# Fitting a helical minibinder to a Dinghuibacter protein

A surface that mixes oily and polar groups poses a chemical problem: a binder has to cover the former without leaving the latter cut off from hydrogen-bond partners. This site, on a polyhydroxyalkanoic acid system protein from Dinghuibacter, set loops bearing phenylalanine, proline, valine and leucine beside helical glutamines and a lysine. All structures and binding effects were computed rather than measured.

Target sequence: MCDFTFPMTTSPESLVEKMSKSISGIGGTLTGDAKAGQFQISTPVGKITGSYQLADQNLQIHIEEKPFFLSCGQIEGQLKKALEGA

Starting binder: QNSSSSSSRRRAFLIILLIDARPTVRKLRRAIRRNPKGASREIRRKYRKAKAVLAELRRLLRRLEQ

Co-folded model of the target and the binder:
């Protein structure tokens, strides 16, 4: 279980579209809209599930399930990298 | 510049998972070496599982190279 907050650098609609494309590209699904939603990624070595909320110019991400070998810090680092790479 | 095929994205994601799994394997191995008689059944199980994860990820990455 992890909780992250990131400042939004683009519109909520653009950010959700980018998240949806990224998650689909790695074999997951994202359901929701530009305000809130849920995601699930089935990986060969475990499941990653969680939710997101976009409010007050912040993206909030809550990880519900993750493989035991992935730390919150590792996930946060990859998310920061992905958001900055946009 | 940021576009890529679905196969390329899956390969990159598997590499990220592999990179994250390696420190976990090392940490668990080190914990067992530090106290081999006292290492719990749970720690040993996690170590075996982490090694299996590493092997599976390497196998999948080899398949994607073909």

The starting binder's first helix reached from target Gly25 and Ile26 across to Phe69, Leu70 and Gln74, while its second lay against target Pro44, Val45 and Phe68. Each mutant was made from, and compared with, the best design so far, called the incumbent.

## 1. Ile16Glu/Leu17Phe

With Ile16Glu/Leu17Phe in place, predicted binding fell. On the binder's first helix, Ile16 had rested against target Gln78, and Leu17 against target Phe69 and Leu70. The mutant could not be placed reliably, so its contacts were unknown. Either the new charge or the larger ring may have fitted poorly, and the starting design remained the incumbent.

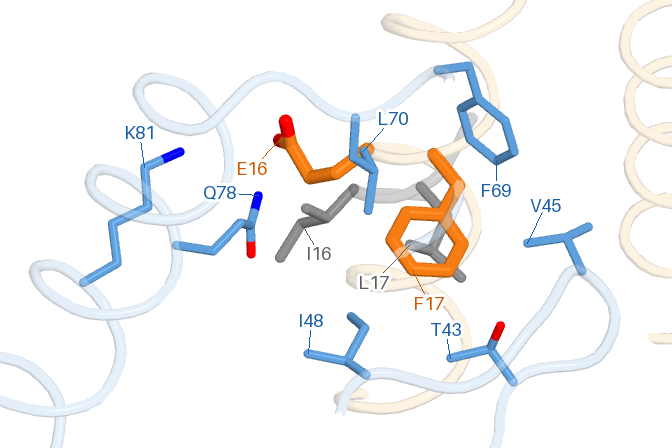
Leu17Phe and Ile16Glu near target Phe69, Leu70 and Gln78, with old side chains gray, new ones orange and target residues blue. Throughout, dashed lines are the polar contacts of just the one model drawn; the description keeps to bonds found in a majority of the models.

## 2. Phe13Leu/Val53Ser

When Phe13Leu/Val53Ser was applied, modelled binding went up sharply. In the first helix, Phe13 had touched target Ile26, Ile41 and Thr43, whereas leucine kept only Thr43. In the second, Ser53 retained valine's contacts with target Val45 and Phe69.

Elsewhere, binder Ile16 reached target Gln74, binder Leu17 met target Val45, and binder Asp20 met target Phe69. Smaller side chains may have let the helices settle closer, though neither change could be credited alone. Both were carried forward.

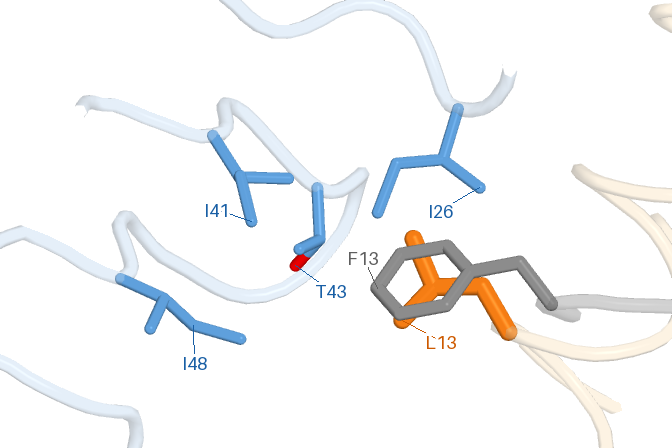
Phe13Leu beside target Ile26, Ile41, Thr43 and Ile48.

## 3. Ala21Asn/Leu57Tyr

Swapping in Ala21Asn/Leu57Tyr gave a far weaker predicted binder. First-helix Ala21 had sat against target Phe69, and second-helix Leu57 against target Val45. No dependable arrangement of the complex emerged. Both changes brought bulk and polar groups to nonpolar contacts, a plausible cause, and neither was kept.

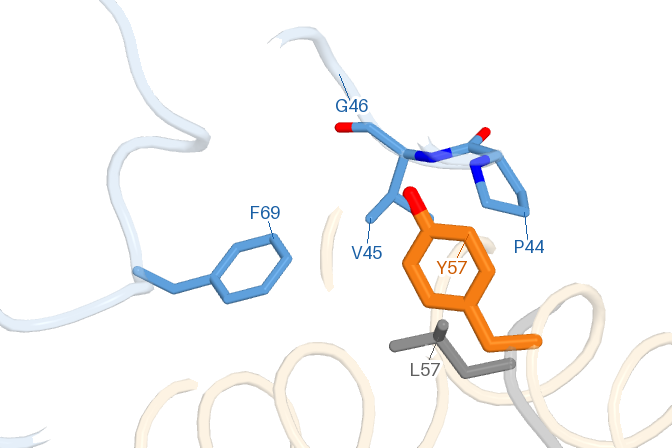
Leu57Tyr laid onto the earlier design's pose, near target Pro44, Val45 and Phe69.

## 4. Ala21Gln/Ala50Val

Ala21Gln/Ala50Val rendered the binder much less sticky toward the target in the model. The two alanines, one on each helix, had touched target Phe69 and Phe68 respectively. A methyl group lets a helix approach an aromatic ring closely, and larger side chains may have prevented that. The mutant's position was too uncertain to confirm this, and the incumbent stood.

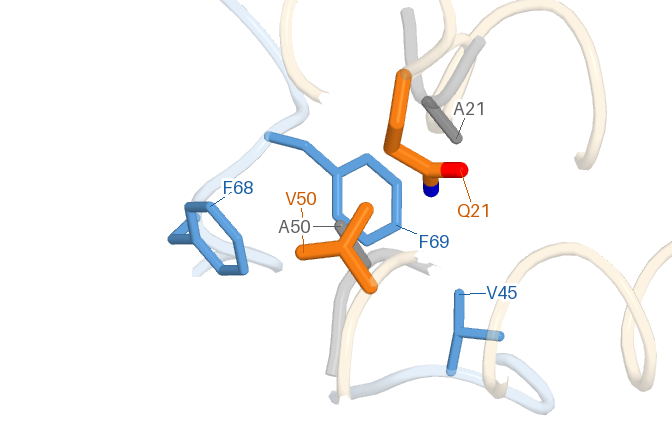
Ala21Gln and Ala50Val overlaid on the earlier pose, with target Val45, Phe68 and Phe69.

## 5. Asp20Glu/Leu57Val

Relative to the incumbent, Asp20Glu/Leu57Val was predicted to disfavor complex formation. First-helix Asp20 had hydrogen-bonded to target Gln74 and to both the backbone and side chain of target Ser71. The longer glutamate kept the Ser71 bonds but lost the one to Gln74. Binder Val57 scarcely reached target Val45, and binder Leu17 lost target Thr43 and Phe69. Length apparently mattered even with the chemistry conserved, and the pair was dropped.

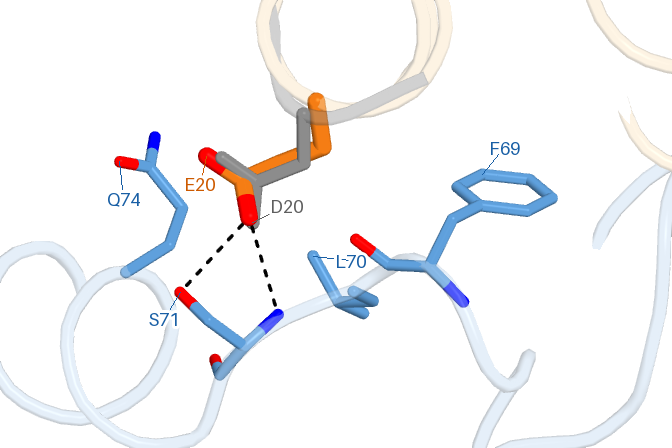
Asp20Glu among target Phe69, Leu70, Ser71 and Gln74.

## 6. Leu13Ile/Lys49Arg

With Leu13Ile/Lys49Arg in place, computed binding declined. Binder Leu13 had leaned on target Thr43, and second-helix Lys49 on target Phe68, but each replacement only grazed its partner. Isoleucine branches nearer the backbone and arginine ends in a broad, flat group, so either shape may have loosened the fit. The incumbent was retained.

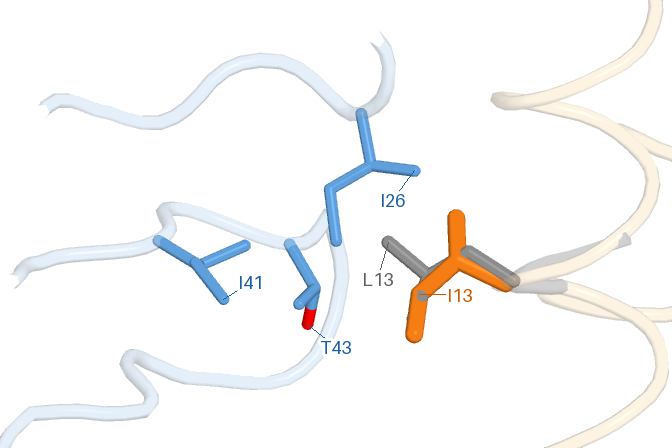
Leu13Ile near target Ile26, Ile41 and Thr43.

## 7. Arg9Ser/Ile16Gln

When Arg9Ser/Ile16Gln was applied, predicted binding went down steeply. Early in the first helix, Arg9 had lain against target Gly25, whereas serine merely brushed Gly25 and Ile26. Binder Gln16 formed hydrogen bonds to target Gln74 and Gln78, where isoleucine had only packed, and binder Leu13 gained target Ile26. However, binder Asp20 lost its bond to the side chain of target Ser71.

New hydrogen bonds must repay the cost of displacing water, and these may not have done so. The mutant was set aside.

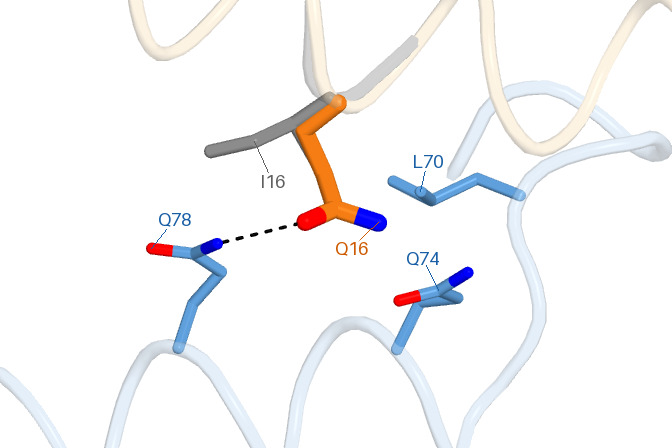
Ile16Gln facing target Leu70, Gln74 and Gln78.

## 8. Ile16Ala/Lys46Arg

Swapping in Ile16Ala/Lys46Arg produced a stronger binder in the model. Binder Ala16 still touched target Gln74 and Gln78, and second-helix Arg46 met target Phe68 as lysine had. Binder Ser6 gained a hydrogen bond to the backbone of target Gly25, which binder Arg9 stopped touching. Alanine favors helices and may have fitted the glutamines more easily, but the contacts did not single out a cause. This mutant became the incumbent.

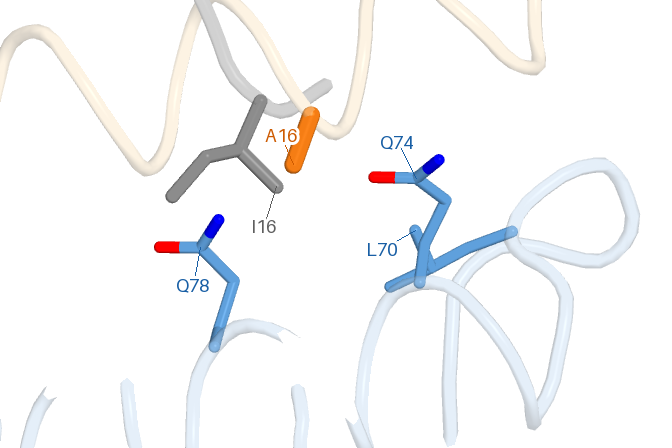
Ile16Ala beside target Leu70, Gln74 and Gln78.

## 9. Ala16Val/Leu60Phe

Ala16Val/Leu60Phe left the binder far less sticky by prediction. Binder Val16 kept target Gln74 and Gln78, and Phe60, late in the second helix, kept target Pro44. These unchanged partners did not explain the loss, though added bulk at either position may have strained the fit. Neither change was adopted.

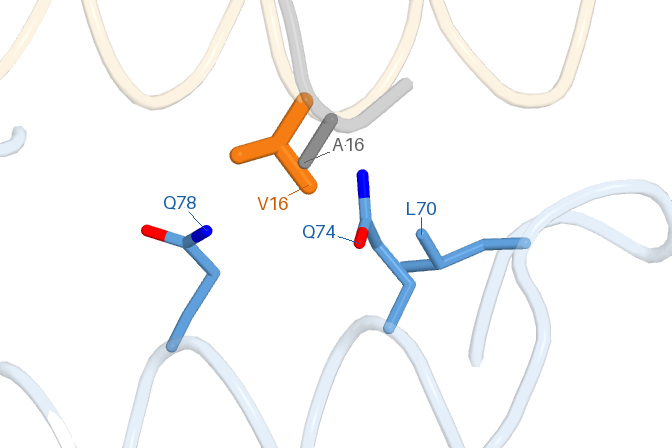
Ala16Val with target Leu70, Gln74 and Gln78.

## 10. Ala21Ile/Glu56Phe

Compared with the incumbent, Ala21Ile/Glu56Phe strongly disfavored the modelled complex. Binder Ile21 still met target Phe69, and second-helix Phe56 settled on target Pro44, which glutamate had only skimmed. Yet binder Asp20 lost its contact with target Phe69 and its hydrogen bonds to target Ser71. A larger neighbor at position 21 may have levered the aspartate away. The incumbent stayed.

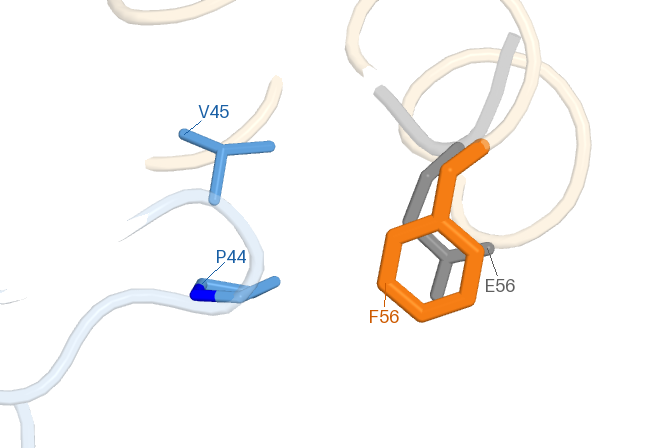
Glu56Phe next to target Pro44 and Val45.

## 11. Ala12Ser/Leu60Val

With Ala12Ser/Leu60Val in place, predicted binding rose. First-helix Ala12 had hardly reached target Gln78, whereas serine hydrogen-bonded to target Gln78 and Lys81. Binder Val60 preserved the contact with target Pro44, while binder Ser6 lost its bond to target Gly25. A small hydroxyl plausibly suited this polar edge, although the trimmed side chain at position 60 may also have contributed. Both changes entered the incumbent.

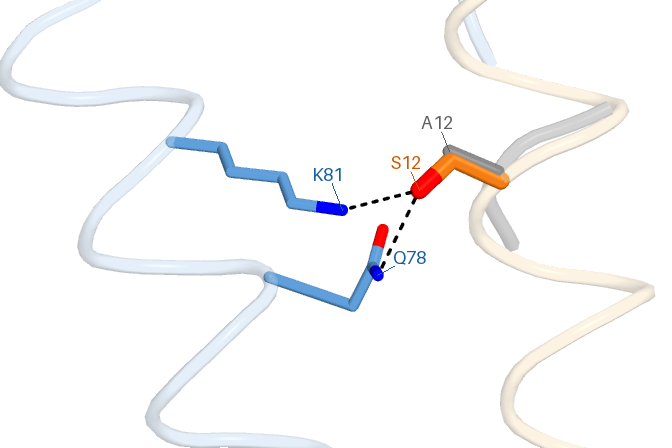
Ala12Ser beside target Gln78 and Lys81.

## 12. Arg10Asn/Leu14Ala

Once Arg10Asn/Leu14Ala was applied, computed binding went down. First-helix Arg10 had hydrogen-bonded to the backbone of target Gly25, but asparagine rested on target Ile26 instead. Binder Leu14 had covered target Pro44, and alanine found no lasting contact. Both replacements were probably too short to do the same jobs, and they were discarded.

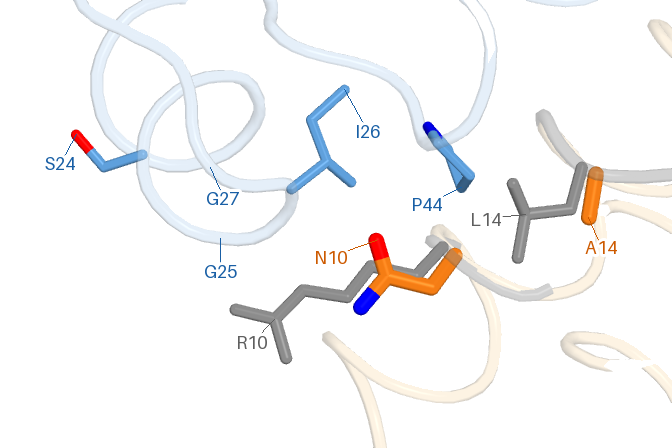
Arg10Asn and Leu14Ala near target Gly25, Ile26 and Pro44.

## 13. Ser12His/Asp20Trp

Swapping in Ser12His/Asp20Trp yielded a much weaker predicted binder. Binder His12 had no stable partner, and Trp20 touched only target Gln74, so the hydrogen bonds to target Ser71, Gln78 and Lys81 disappeared. Binder Ala16 and Leu17 also lost contacts, while binder Arg10 and Leu13 gained some around target Ile26. This pattern suggested that the rings had shifted the first helix. The incumbent was unchanged.

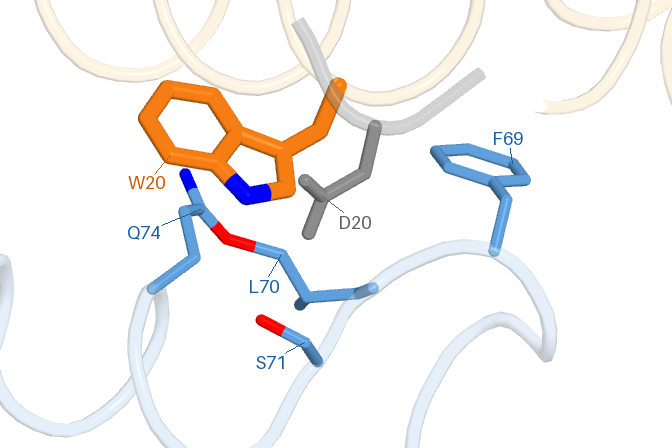
Asp20Trp with target Phe69, Leu70, Ser71 and Gln74.

## 14. Ser4Glu/Ala21Glu

Ser4Glu/Ala21Glu made the modelled binder far less sticky. Binder Ser4 lay in a loop without a regular target contact, while binder Ala21 faced target Phe69. No trustworthy bound structure was obtained. A large, charged group against that ring seemed the likelier cause, in keeping with the other replacements of Ala21, and the mutant was dropped.

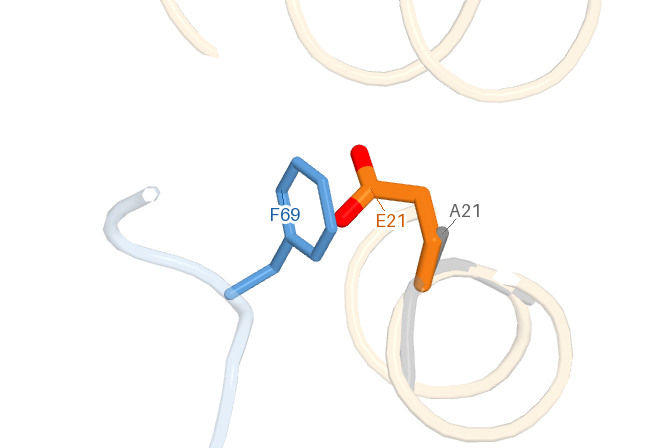
Ala21Glu superimposed on the earlier pose, beside target Phe69.

## 15. Arg10Val/Asp20Leu

Relative to the incumbent, Arg10Val/Asp20Leu was predicted to disfavor complex formation heavily. Binder Val10 traded arginine's bond to target Gly25 for packing against target Ile26. Binder Leu20 touched target Leu70 and Gln74 but lost Phe69 and the bonds to Ser71. Binder Ser12 also lost its bond to target Gln78, amid other shifts along the helix.

Leucine resembles aspartate in shape, but its side chain cannot hydrogen-bond, which suggested that filling the space was not enough. Neither change was kept.

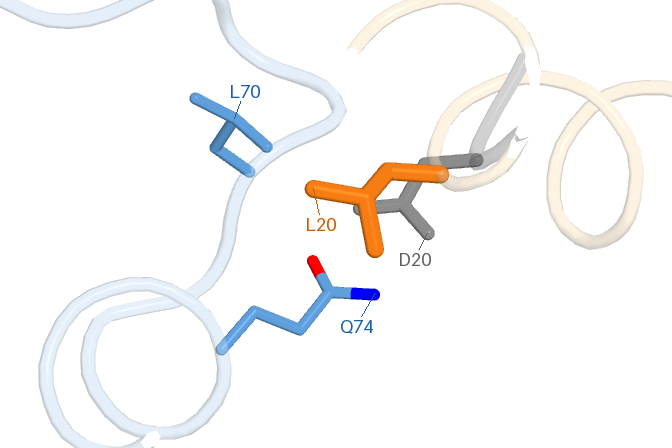
Asp20Leu near target Leu70 and Gln74, with the old binder laid onto the new pose.

## 16. Ala16Ser/Leu17Lys

With Ala16Ser/Leu17Lys in place, predicted binding fell sharply. Binder Ala16 had touched target Gln74 and Gln78, and binder Leu17 had nestled among target Thr43, Val45, Pro67, Phe69 and Leu70. The mutant's placement was unresolved, but burying lysine's charge in that largely oily patch would probably have been costly. The incumbent remained.

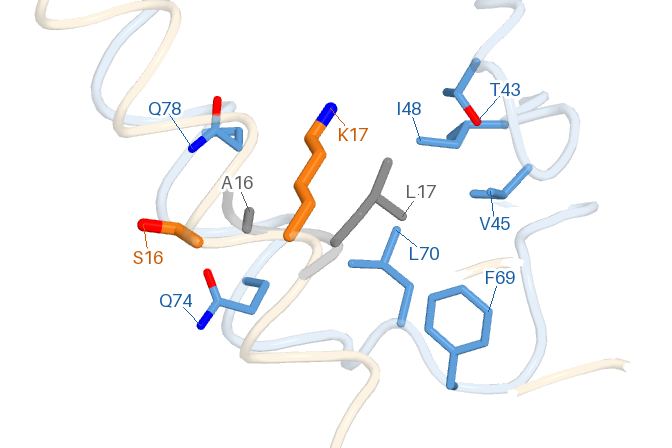
Leu17Lys and Ala16Ser laid onto the earlier pose, near target Val45, Phe69, Leu70, Gln74 and Gln78.

## The resulting design and its lessons

The best design was mutant 11, which carried Ala12Ser/Phe13Leu/Ile16Ala/Lys46Arg/Val53Ser/Leu60Val relative to the start. It was predicted to bind far better than the starting binder, through a confidently modelled interface.

Final sequence: QNSSSSSSRRRSLLIALLIDARPTVRKLRRAIRRNPKGASREIRRRYRKAKASLAELRRVLRRLEQ

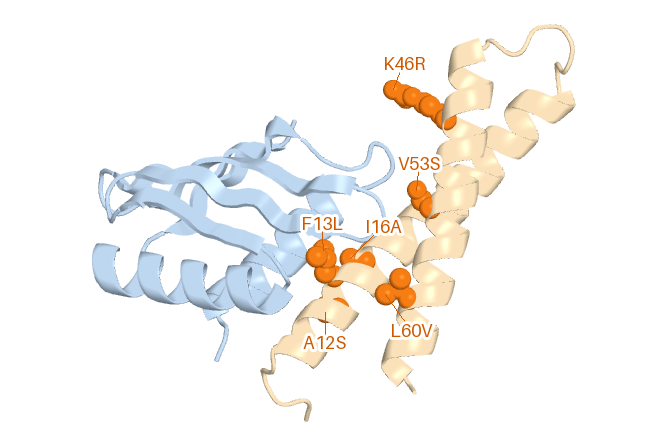
The whole final complex, with the target pale blue, the binder pale orange and side chains that differ from the start as orange spheres.

Because changes came in pairs, preferences at single positions remained inferences. The predictions favored a nonpolar center, with binder Leu17 among the target's oily loop residues and a small Ala21 against target Phe69. Around it, binder Leu14 and Val60 covered target Pro44, binder Ser53 and Leu57 met target Val45, and binder Thr24, Leu28, Arg46, Lys49 and Ala50 surrounded target Phe68.

At the polar margins, the predictions favored hydrogen-bonding groups of suitable reach: binder Asp20 for target Ser71, binder Ser12 for target Gln78 and Lys81, and binder Arg10 for the backbone of target Gly25. Between binder positions 12 and 20, alanine at 16 fared best. The things to avoid in the binder, by these predictions, were anything larger than alanine at 21, a charge or ring at 17, replacement of Asp20, and added bulk at 12, 16 or 60.